Q: The target is GDP-mannose pyrophosphatase from the Bacteroidota/Chlorobiota group, and the starting design is a 91-residue minibinder.

Target sequence: MHNDPKPWKTLESIYLHRRPWLTMRQDRVQLANGNTIDDFYVWEYPPWLNIIALTPDEQIILIRQYRHGIGKVLFELPAGVHDRAGESLLQGAQRELLEETGYGGGQWHEWMQLSPNPALQNNISYTFLALGVEKISSQRLDATEEITIHPVSPGEAREIIENGEMLQALHVAPIMKYLLSR

Starting binder sequence: GRSEESERLLAELRRLARVLADLLRDASAAERGEGPNAKPGASPAEKEAVAEFYRMVARVALETIREESRELSPDERREYAEYFREVTRDV

Folding the sequences together gives this model.
Amino acid sequence: MHNDPKPWKTLESIYLHRRPWLTMRQDRVQLANGNTIDDFYVWEYPPWLNIIALTPDEQIILIRQYRHGIGKVLFELPAGVHDRAGESLLQGAQRELLEETGYGGGQWHEWMQLSPNPALQNNISYTFLALGVEKISSQRLDATEEITIHPVSPGEAREIIENGEMLQALHVAPIMKYLLSR
Amino acid sequence: GRSEESERLLAELRRLARVLADLLRDASAAERGEGPNAKPGASPAEKEAVAEFYRMVARVALETIREESRELSPDERREYAEYFREVTRDV
């Protein structure tokens, strides 16, 4: 692409917070025109993982969970954070699905990659499509997790999205891609 | 007589036995570069990674079977054990 906008040059970075659940840095950057921004804030997150899991009878495994940022209980995909050394993104997604829902097995495909907020966050959300998953065990949740499992048909998933009952864009987009590809 | 609760538990355990057998067959196929998650041209390490995934899920399935079968009576456990052996005979 000729004449594309140019990346900025990072001149300096300082970390304002460094916690497992909140890492924020302040960058001083130089734009292509030579101007500087002294206080550009970036949140750092590990990769995020999501799973569209389908049973052999074509039920999509959704969950419901309280999200304090919005103050609501919402429909979502089973999801997690990739934070284990030595584990691939795929292995992490498979483990998260099994732990959160008790479903496993099946045929897995890379499905979609999305930025949560490319202006301000450095991570990517990776969605996998898992076909033919089976219920293997009960849930094995962390002490801070309260998650209910909701197998739904593709038509029900569409209605949930259209009715505004799933607000996480990172889950809506890959589900809609799946629904359009059927 | 067997209660409705016992019938549901036995049906679930029999389903898990079949799922376990399928997972073990999938693990064996993955070692050969075959089956649901096979990739063309996969390296031996990639094939083993896929097989290990199926074996890990199989181990969880087996653990679940062991835990839930403790709720069965001795007669029900013997009946289930015979079913389990037959379903997993070739894996």
């Amino acid at each position: 692409m000729h004449n594309d906008p140019k990346p900025w040059k990072t001149l300096e970075s300082i970390y304002l917070h460094r916690r497992p659940w909140l890492t924020m840095r302040q960058d001083r950057v130089q734009l292509a025109n030579g101007n500087t921004i002294d206080d550009f804030y970036v949140w750092e997150y590990p990769p995020w993982l999501n799973i569209i899991a389908l049973t052999p009878d074509e039920q999509i495994i959704l969950i419901r969970q309280y999200r304090h940022g919005i103050g609501k209980v919402l429909f979502e995909l089973p999801a997690g954070v990739h934070d284990r050394a030595g584990e691939s993104l795929l292995q992490g997604a498979q483990r998260e699905l099994l732990e959160e829902t008790g479903y496993g097995g099946g045929q897995w495909h890379e499905w979609m990659q999305l930025s949560p907020n490319p202006a301000l966050q450095n991570n990517i959300s990776y969605t996998f499509l898992a076909l033919g998953v089976e219920k293997i065990s009960s849930q094995r949740l962390d002490a801070t997790e309260e998650i209910t499992i909701h197998p739904v048909s593709p038509g029900e998933a569409r209605e949930i999205i259209e009715n505004g009952e799933m607000l996480q864009a990172l889950h809506v987009a890959p589900i809609m891609k799946y629904l359009l590809s059927r | 007589g067997r209660s409705e609760e016992s019938e549901r538990l036995l049906a679930e355990l029999r389903r898990l036995a079949r799922v376990l057998a399928d997972l073990l067959r999938d693990a064996s196929a993955a070692e050969r570069g075959e089956g649901p998650n096979a990739k063309p041209g996969a390296s031996p390490a990639e094939k083993e990674a896929v097989a290990e995934f199926y074996r890990m899920v199989a181990r969880v399935a087996l653990e679940t079977i062991r835990e839930e079968s403790r709720e069965l009576s001795p007669d029900e456990r013997r009946e289930y054990a015979e079913y389990f052996r037959e379903v997993t005979r070739d894996v």

How does this binder sit on its target?

A: All structures and binding effects here are model predictions, so experiments might show something different. On the binder's first helix, R15 forms a salt bridge with target E134, while L16 and V19 rest against target I136 and E134, respectively. Binder loop residues P36 and N37 lie by the target strand carrying Q107 and W108. On the second helix, F53, M56, V57 and V60 cover a patch made of target Q94, L98, G104, G105 and I136. Further along, binder E63 pairs with target R140, and binder T64 hydrogen-bonds to the backbone of target I136.

Q: Binder D22, on the first helix, has no steady contact with the target. Tell me what D22R does to predicted affinity.

A: It raises it greatly, making this the best design so far. The arginine forms a salt bridge with target E134. The likely reason is that a long, positive side chain can reach and complement a glutamate that aspartate would tend to repel.

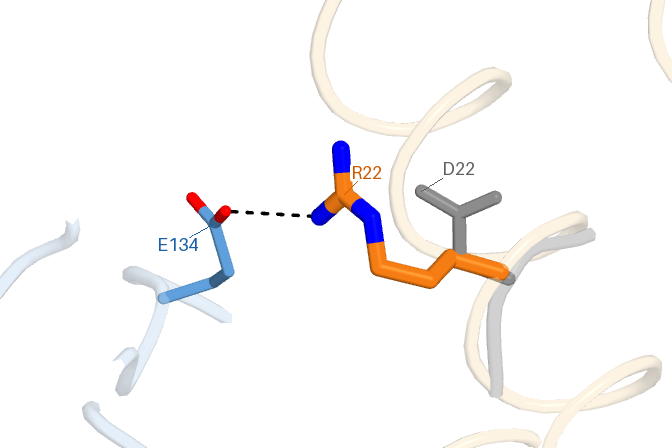
D22R is shown with target E134, with the old side chain in gray, the new one in orange and the target in blue. The close-ups each come from a single predicted structure, whose polar contacts are dashed; the discussion ignores those that don't recur across predictions.

Q: Binder R15 pairs with target E134 and hydrogen-bonds to the backbone of target K135, while binder L23 grazes target G105 and I136. Up, down or flat: where does predicted binding go with R15T plus L23K?

A: Far down. T15 has no steady contact, K23 only brushes target E134, and binder Y54 and V57 lose their respective contacts with target G106 and G104. Losing the salt bridge probably hurts, though the two substitutions can't be separated.

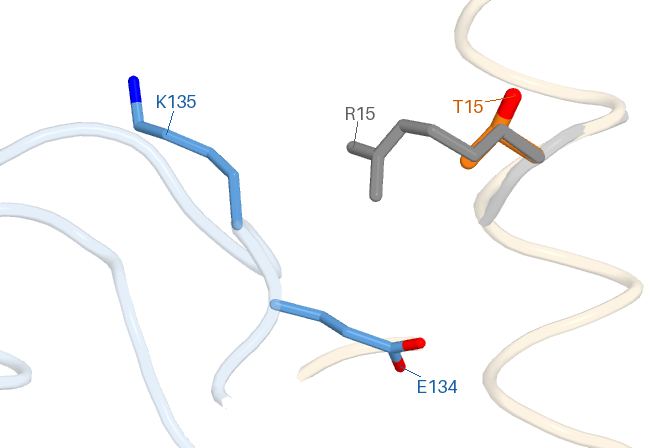
R15T is shown with target E134 and K135.

Q: Consider P36T, at the binder loop proline that leans on target Q107. Is it expected to raise, lower or preserve binding?

A: It is expected to lower it. Threonine still touches target Q107, so the contacts don't explain the drop.

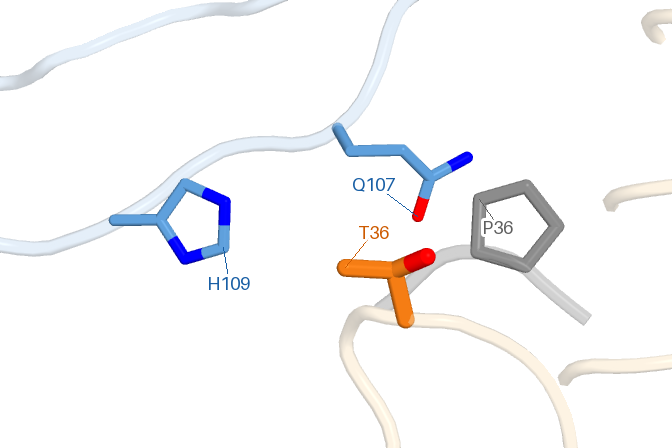
P36T appears beside target Q107 and H109.

Q: On the binder's second helix, F53 rests on target Q94 and G105, and V60 on target L98 and I136. Is predicted binding enhanced by F53R with V60E?

A: No, it is greatly diminished, and the binder can't be placed reliably. Putting charges where nonpolar side chains covered the target probably carries a cost in shedding water, though either substitution could be responsible.

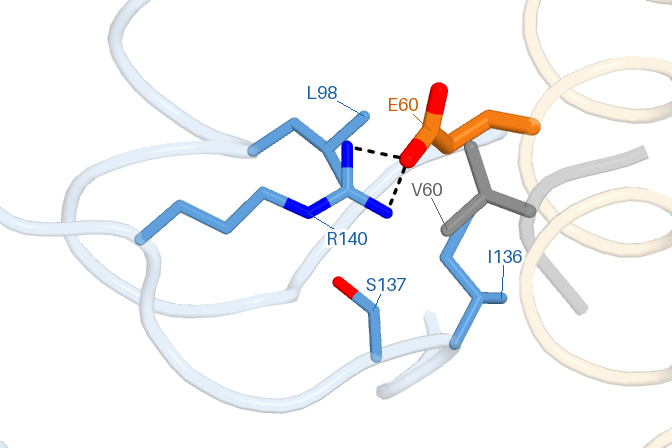
V60E is drawn among target L98, I136, S137 and R140.

Q: Back at the binder proline against target Q107, is P36H a predicted upgrade or downgrade for binding?

A: A downgrade. Histidine keeps the contact with target Q107, but neighboring binder N37 stops resting against that residue. Since threonine also does worse, proline's compact, rigid ring may help shape this loop.

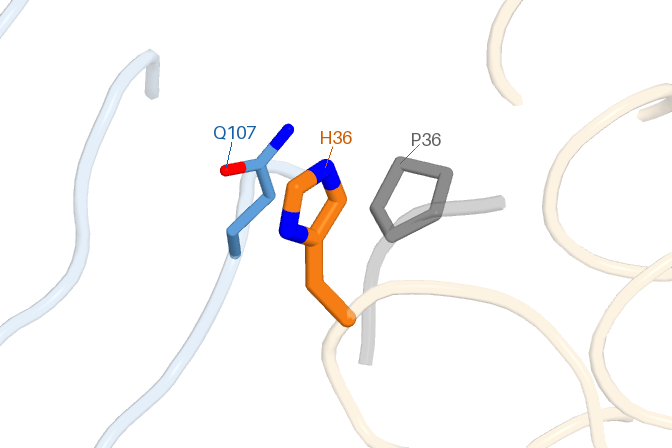
P36H is shown next to target Q107.

Q: Binder V19 sits against target E134. Tell me what V19H does to modelled affinity.

A: It lowers it sharply, leaving no dependable binding arrangement. The valine lies between binder R15 and R22 on one face of the helix, so a larger, polar ring may crowd their approach to target E134.

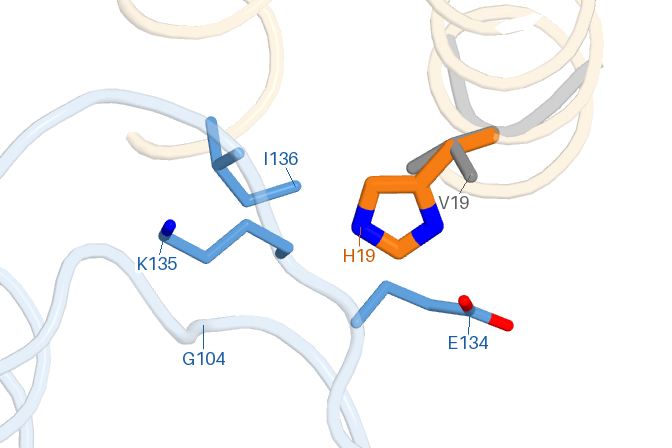
V19H is laid onto the earlier design's pose, with target G104, E134, K135 and I136.

Q: Binder F53 lies across target Q94 and G105. Up, down or flat: how does F53V affect computed binding?

A: Up, and it joins D22R in the best design so far. Valine meets target L90, Q91 and Q94. Binder M56 picks up target R95, and binder N37 shifts its packing from target Q107 to W108. The smaller side chain may let the binder settle differently against the target helix.

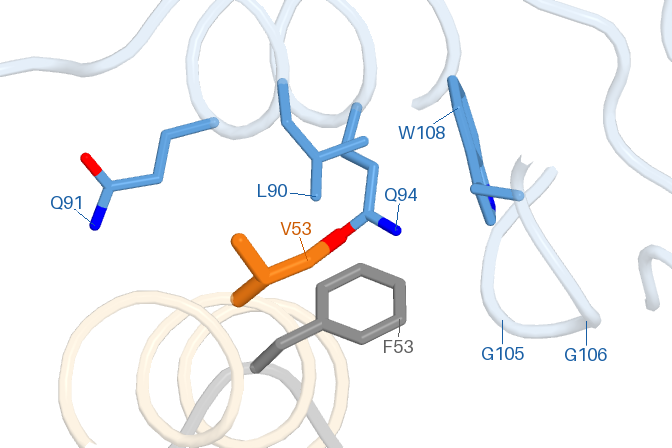
F53V is drawn with target L90, Q91, Q94, G105, G106 and W108.

Q: Consider A61V, where the binder's second helix only just reaches target I136. Does it raise, lower or preserve predicted binding?

A: It lowers it a great deal, and no trustworthy placement emerges. A light contact need not mean spare room, and valine's branch may simply not fit here.

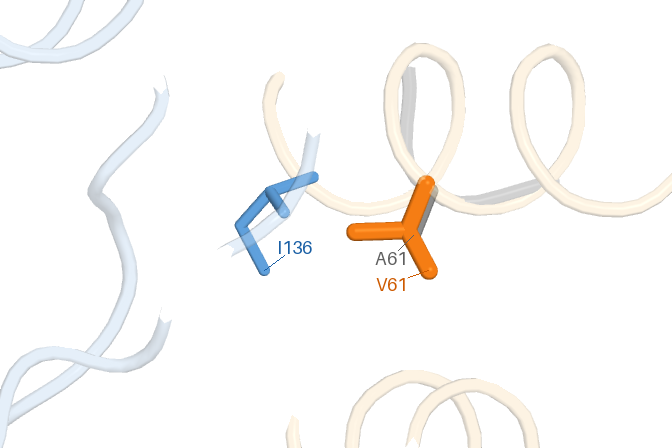
A61V is laid onto the earlier design's pose beside target I136.

Q: Binder L16 presses against target I136, and binder R22 pairs with target E134. Is modelled binding enhanced by L16F with R22K?

A: No, it is much diminished, and the binder's position becomes uncertain. Phenylalanine may be too bulky, or lysine may keep the charge without matching arginine's reach and hydrogen bonding. This design can't distinguish the two.

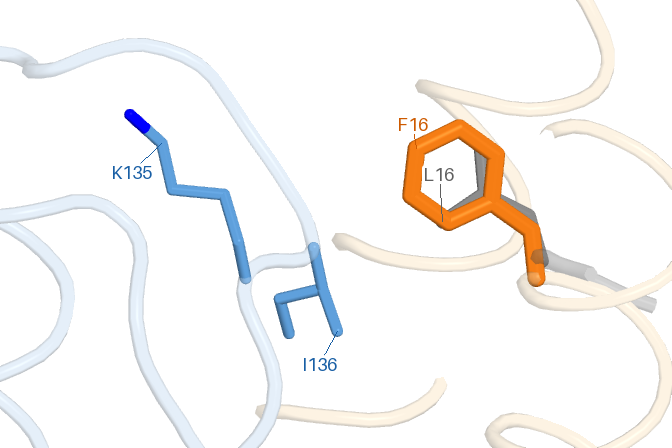
L16F appears with target K135 and I136.

Q: Binder loop residue K39 forms a salt bridge with target E110, and binder T64 hydrogen-bonds to the backbone of target I136. For predicted binding, is K39G with T64I an upgrade or a downgrade?

A: A large downgrade, with no reliable model of the complex. Glycine can't form the salt bridge and isoleucine has no hydroxyl for hydrogen bonding, so either loss could matter.

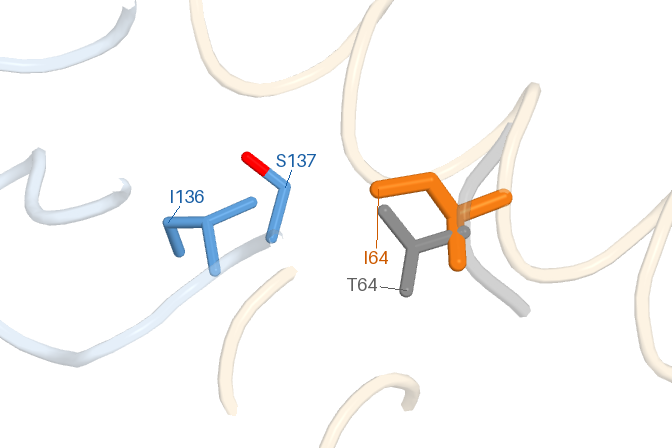
T64I, from the design that also carries K39G, is shown with target I136 and S137.

Q: Binder M56 now touches target Q94 and R95. Tell me what M56Y does to computed affinity.

A: It raises it, so the best design so far carries D22R, F53V and M56Y. The tyrosine lies against target R95 and L98. Its broad ring plausibly covers the leucine and the nonpolar stem of the arginine better than a flexible methionine can.

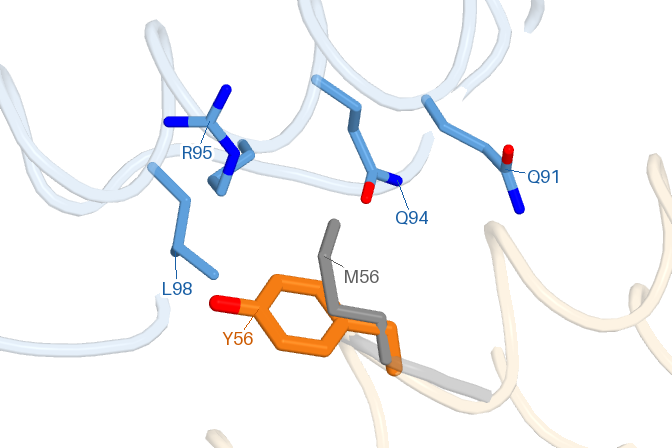
M56Y is drawn with target Q91, Q94, R95 and L98.

Q: Binder L16 and V57 both contact target I136, and the valine also meets target Q94 and G104. Does predicted binding go up, down or stay flat with L16E plus V57R?

A: Steeply down. The binder adopts a different pose, in which E16 has no steady partner and R57 lies against target R182, a like charge. The nonpolar surface around target I136 probably accommodates these charges poorly, though neither substitution is tested alone.

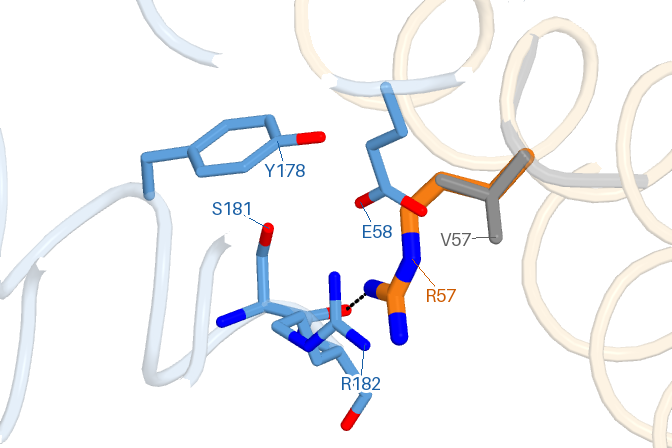
V57R is shown near target E58, Y178, S181 and R182, with the old binder laid onto the new pose.

Q: Consider L23Q, at the binder leucine that lightly brushes target G105 and I136. Does it raise, lower or preserve modelled binding?

A: It lowers it severely. Glutamine skims target G105 and G106, and binder V19 gains contact with target I136. However, binder Y54 loses its hydrogen bond to the backbone of target G106, and binder V57 leaves target G104. The design containing L23K shows the same losses, suggesting that leucine helps position the second helix.

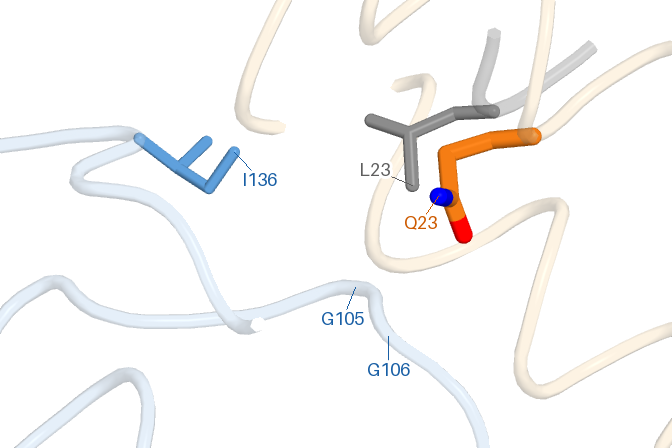
L23Q appears with target G105, G106 and I136.

Q: Binder A61 still makes only glancing contact with target I136. Is predicted binding enhanced by A61I?

A: No, it is greatly diminished, and the binder has no well-defined position. Valine and isoleucine both fare badly, which suggests that this spot has room only for something small.

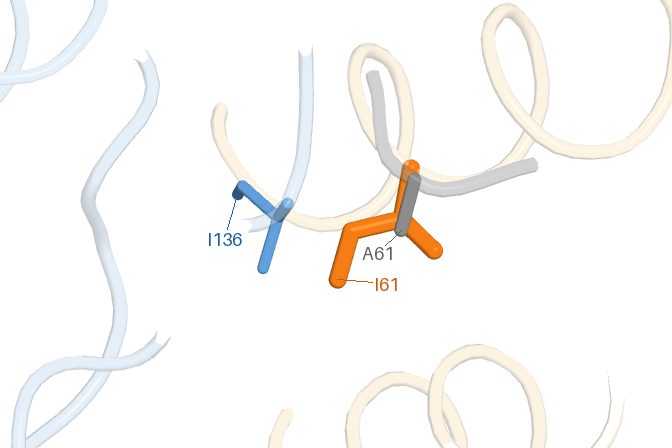
A61I is shown beside target I136.

Q: Binder T64 has that hydrogen bond to the backbone of target I136. For computed binding, is T64I alone an upgrade or a downgrade?

A: A large downgrade. Isoleucine touches target S137, but the hydrogen bond is gone. The substitution is damaging even with binder K39 intact, probably because nonpolar contact can't replace a hydroxyl that satisfies the target backbone.

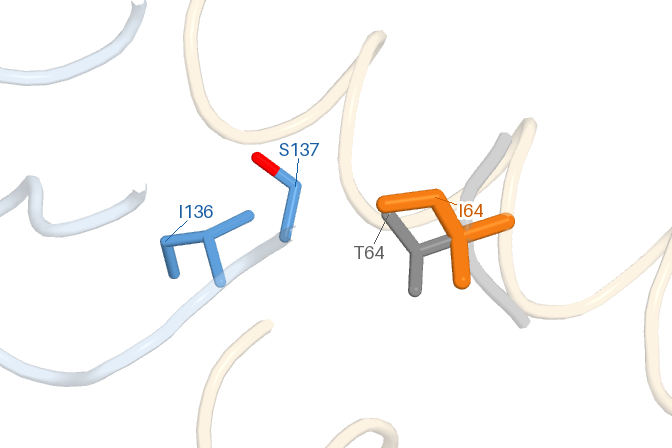
T64I is drawn with target I136 and S137.

Q: Binder P36 leans on target Q107, and binder V53 on target L90, Q91 and Q94. Tell me what P36A with V53Y does to predicted affinity.

A: The pair raises it, and both enter the best design so far. Alanine keeps the contact with target Q107, while tyrosine covers target Q94 and G105 and hydrogen-bonds to that glycine's backbone. Binder Y54 gains contact with target G105, binder N37 shifts its packing from target W108 back to Q107, and binder V57 loses target Q94. The new hydrogen bond is a plausible contributor, but neither substitution can take the credit alone.

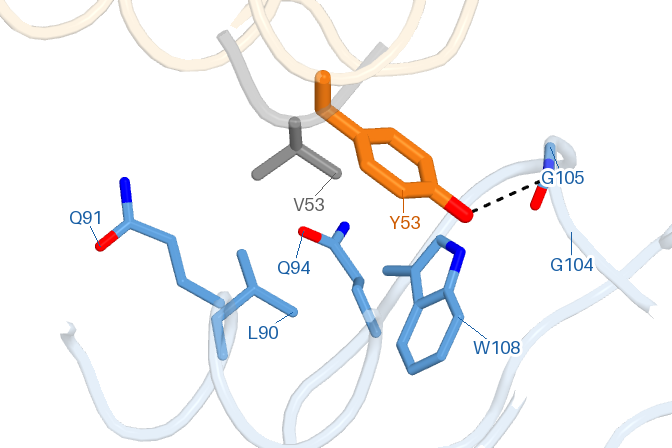
V53Y is shown among target L90, Q91, Q94, G104, G105 and W108.

Q: Binder Y53 now engages target Q94 and G105, and binder V60 rests on target I136. Up, down or flat: how does Y53Q with V60D affect modelled binding?

A: Far down. Glutamine touches target Q91 and Q94 but loses the backbone hydrogen bond. Aspartate contacts target L98 and I136, hydrogen-bonds to target S137 and forms a salt bridge with target R140. Those additions may not repay the cost of losing the ring, placing a charge against nonpolar side chains, or both.

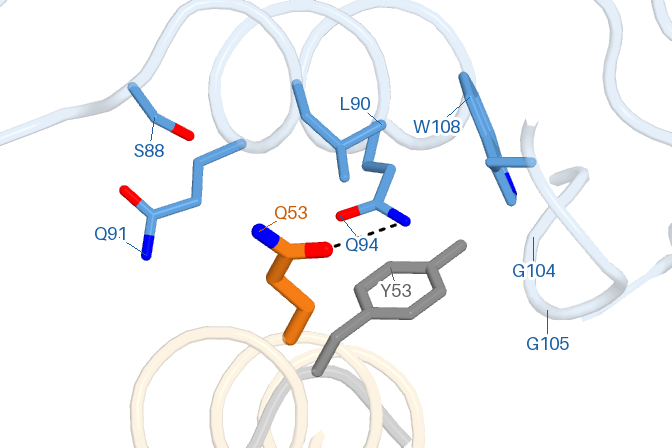
Y53Q is drawn with nearby target residues, including Q91, Q94 and G105.

Q: Consider N37D, where the binder's asparagine touches target Q107 and hydrogen-bonds to the backbone of target W108. Does it raise, lower or preserve predicted binding?

A: It roughly preserves it, and the best design so far keeps N37. Aspartate retains those contacts and adds a hydrogen bond from its backbone to target Q107. Its similar shape probably lets it do much the same job.

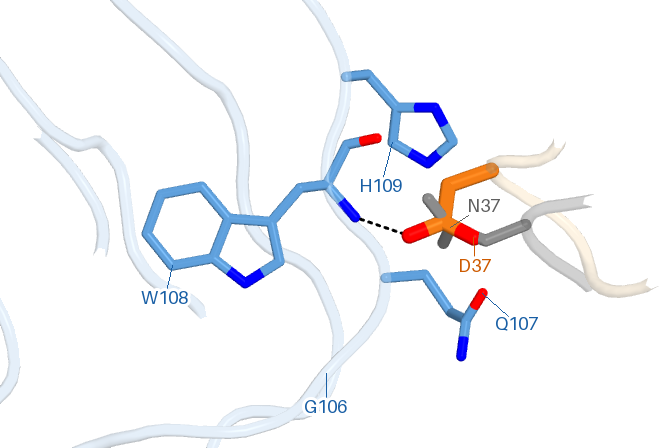
N37D appears with target G106, Q107, W108 and H109.

Q: Which design is the best overall?

A: The one carrying D22R, P36A, F53Y and M56Y relative to the start. It is predicted to bind far better than the starting design, and its interface is modelled with confidence.

Final binder sequence: GRSEESERLLAELRRLARVLARLLRDASAAERGEGANAKPGASPAEKEAVAEYYRYVARVALETIREESRELSPDERREYAEYFREVTRDV

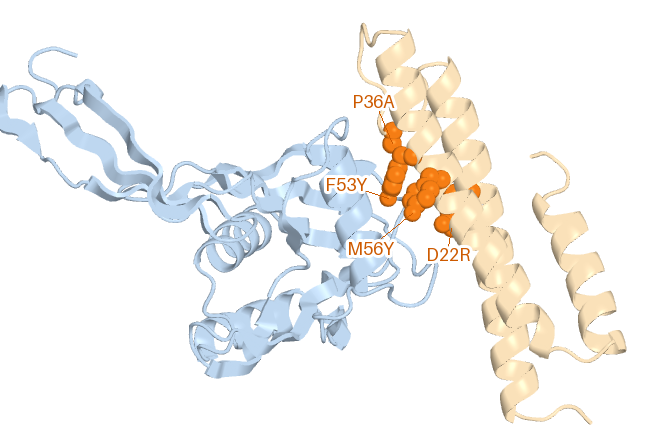
The whole final complex shows the target in pale blue and the binder in pale orange, with side chains that differ from the start as orange spheres.

Q: What does this target want from a binder?

A: The predictions favor arginines at binder positions 15 and 22 to pair with target E134, with a compact valine at 19 between them. Around target I136, they favor aliphatic side chains at binder positions 16, 57 and 60, plus a threonine at 64 to bond with the backbone. Tyrosines at binder positions 53 and 54 suit the accessible backbone of target G105 and G106, and another at 56 covers target L98. In the binder loop, position 37 accepts asparagine or aspartate. Position 36 does better with proline than with threonine or histidine, while alanine is seen only alongside Y53.

The predictions argue against branched side chains at binder position 61, histidine at 19, polar replacements for L23 and removal of the hydroxyl at 64. They also disfavor charges facing the nonpolar patch at target L98 and I136, though that evidence comes from paired substitutions. Binder L23 and A61 suggest that a residue can matter greatly even when it hardly reaches the target.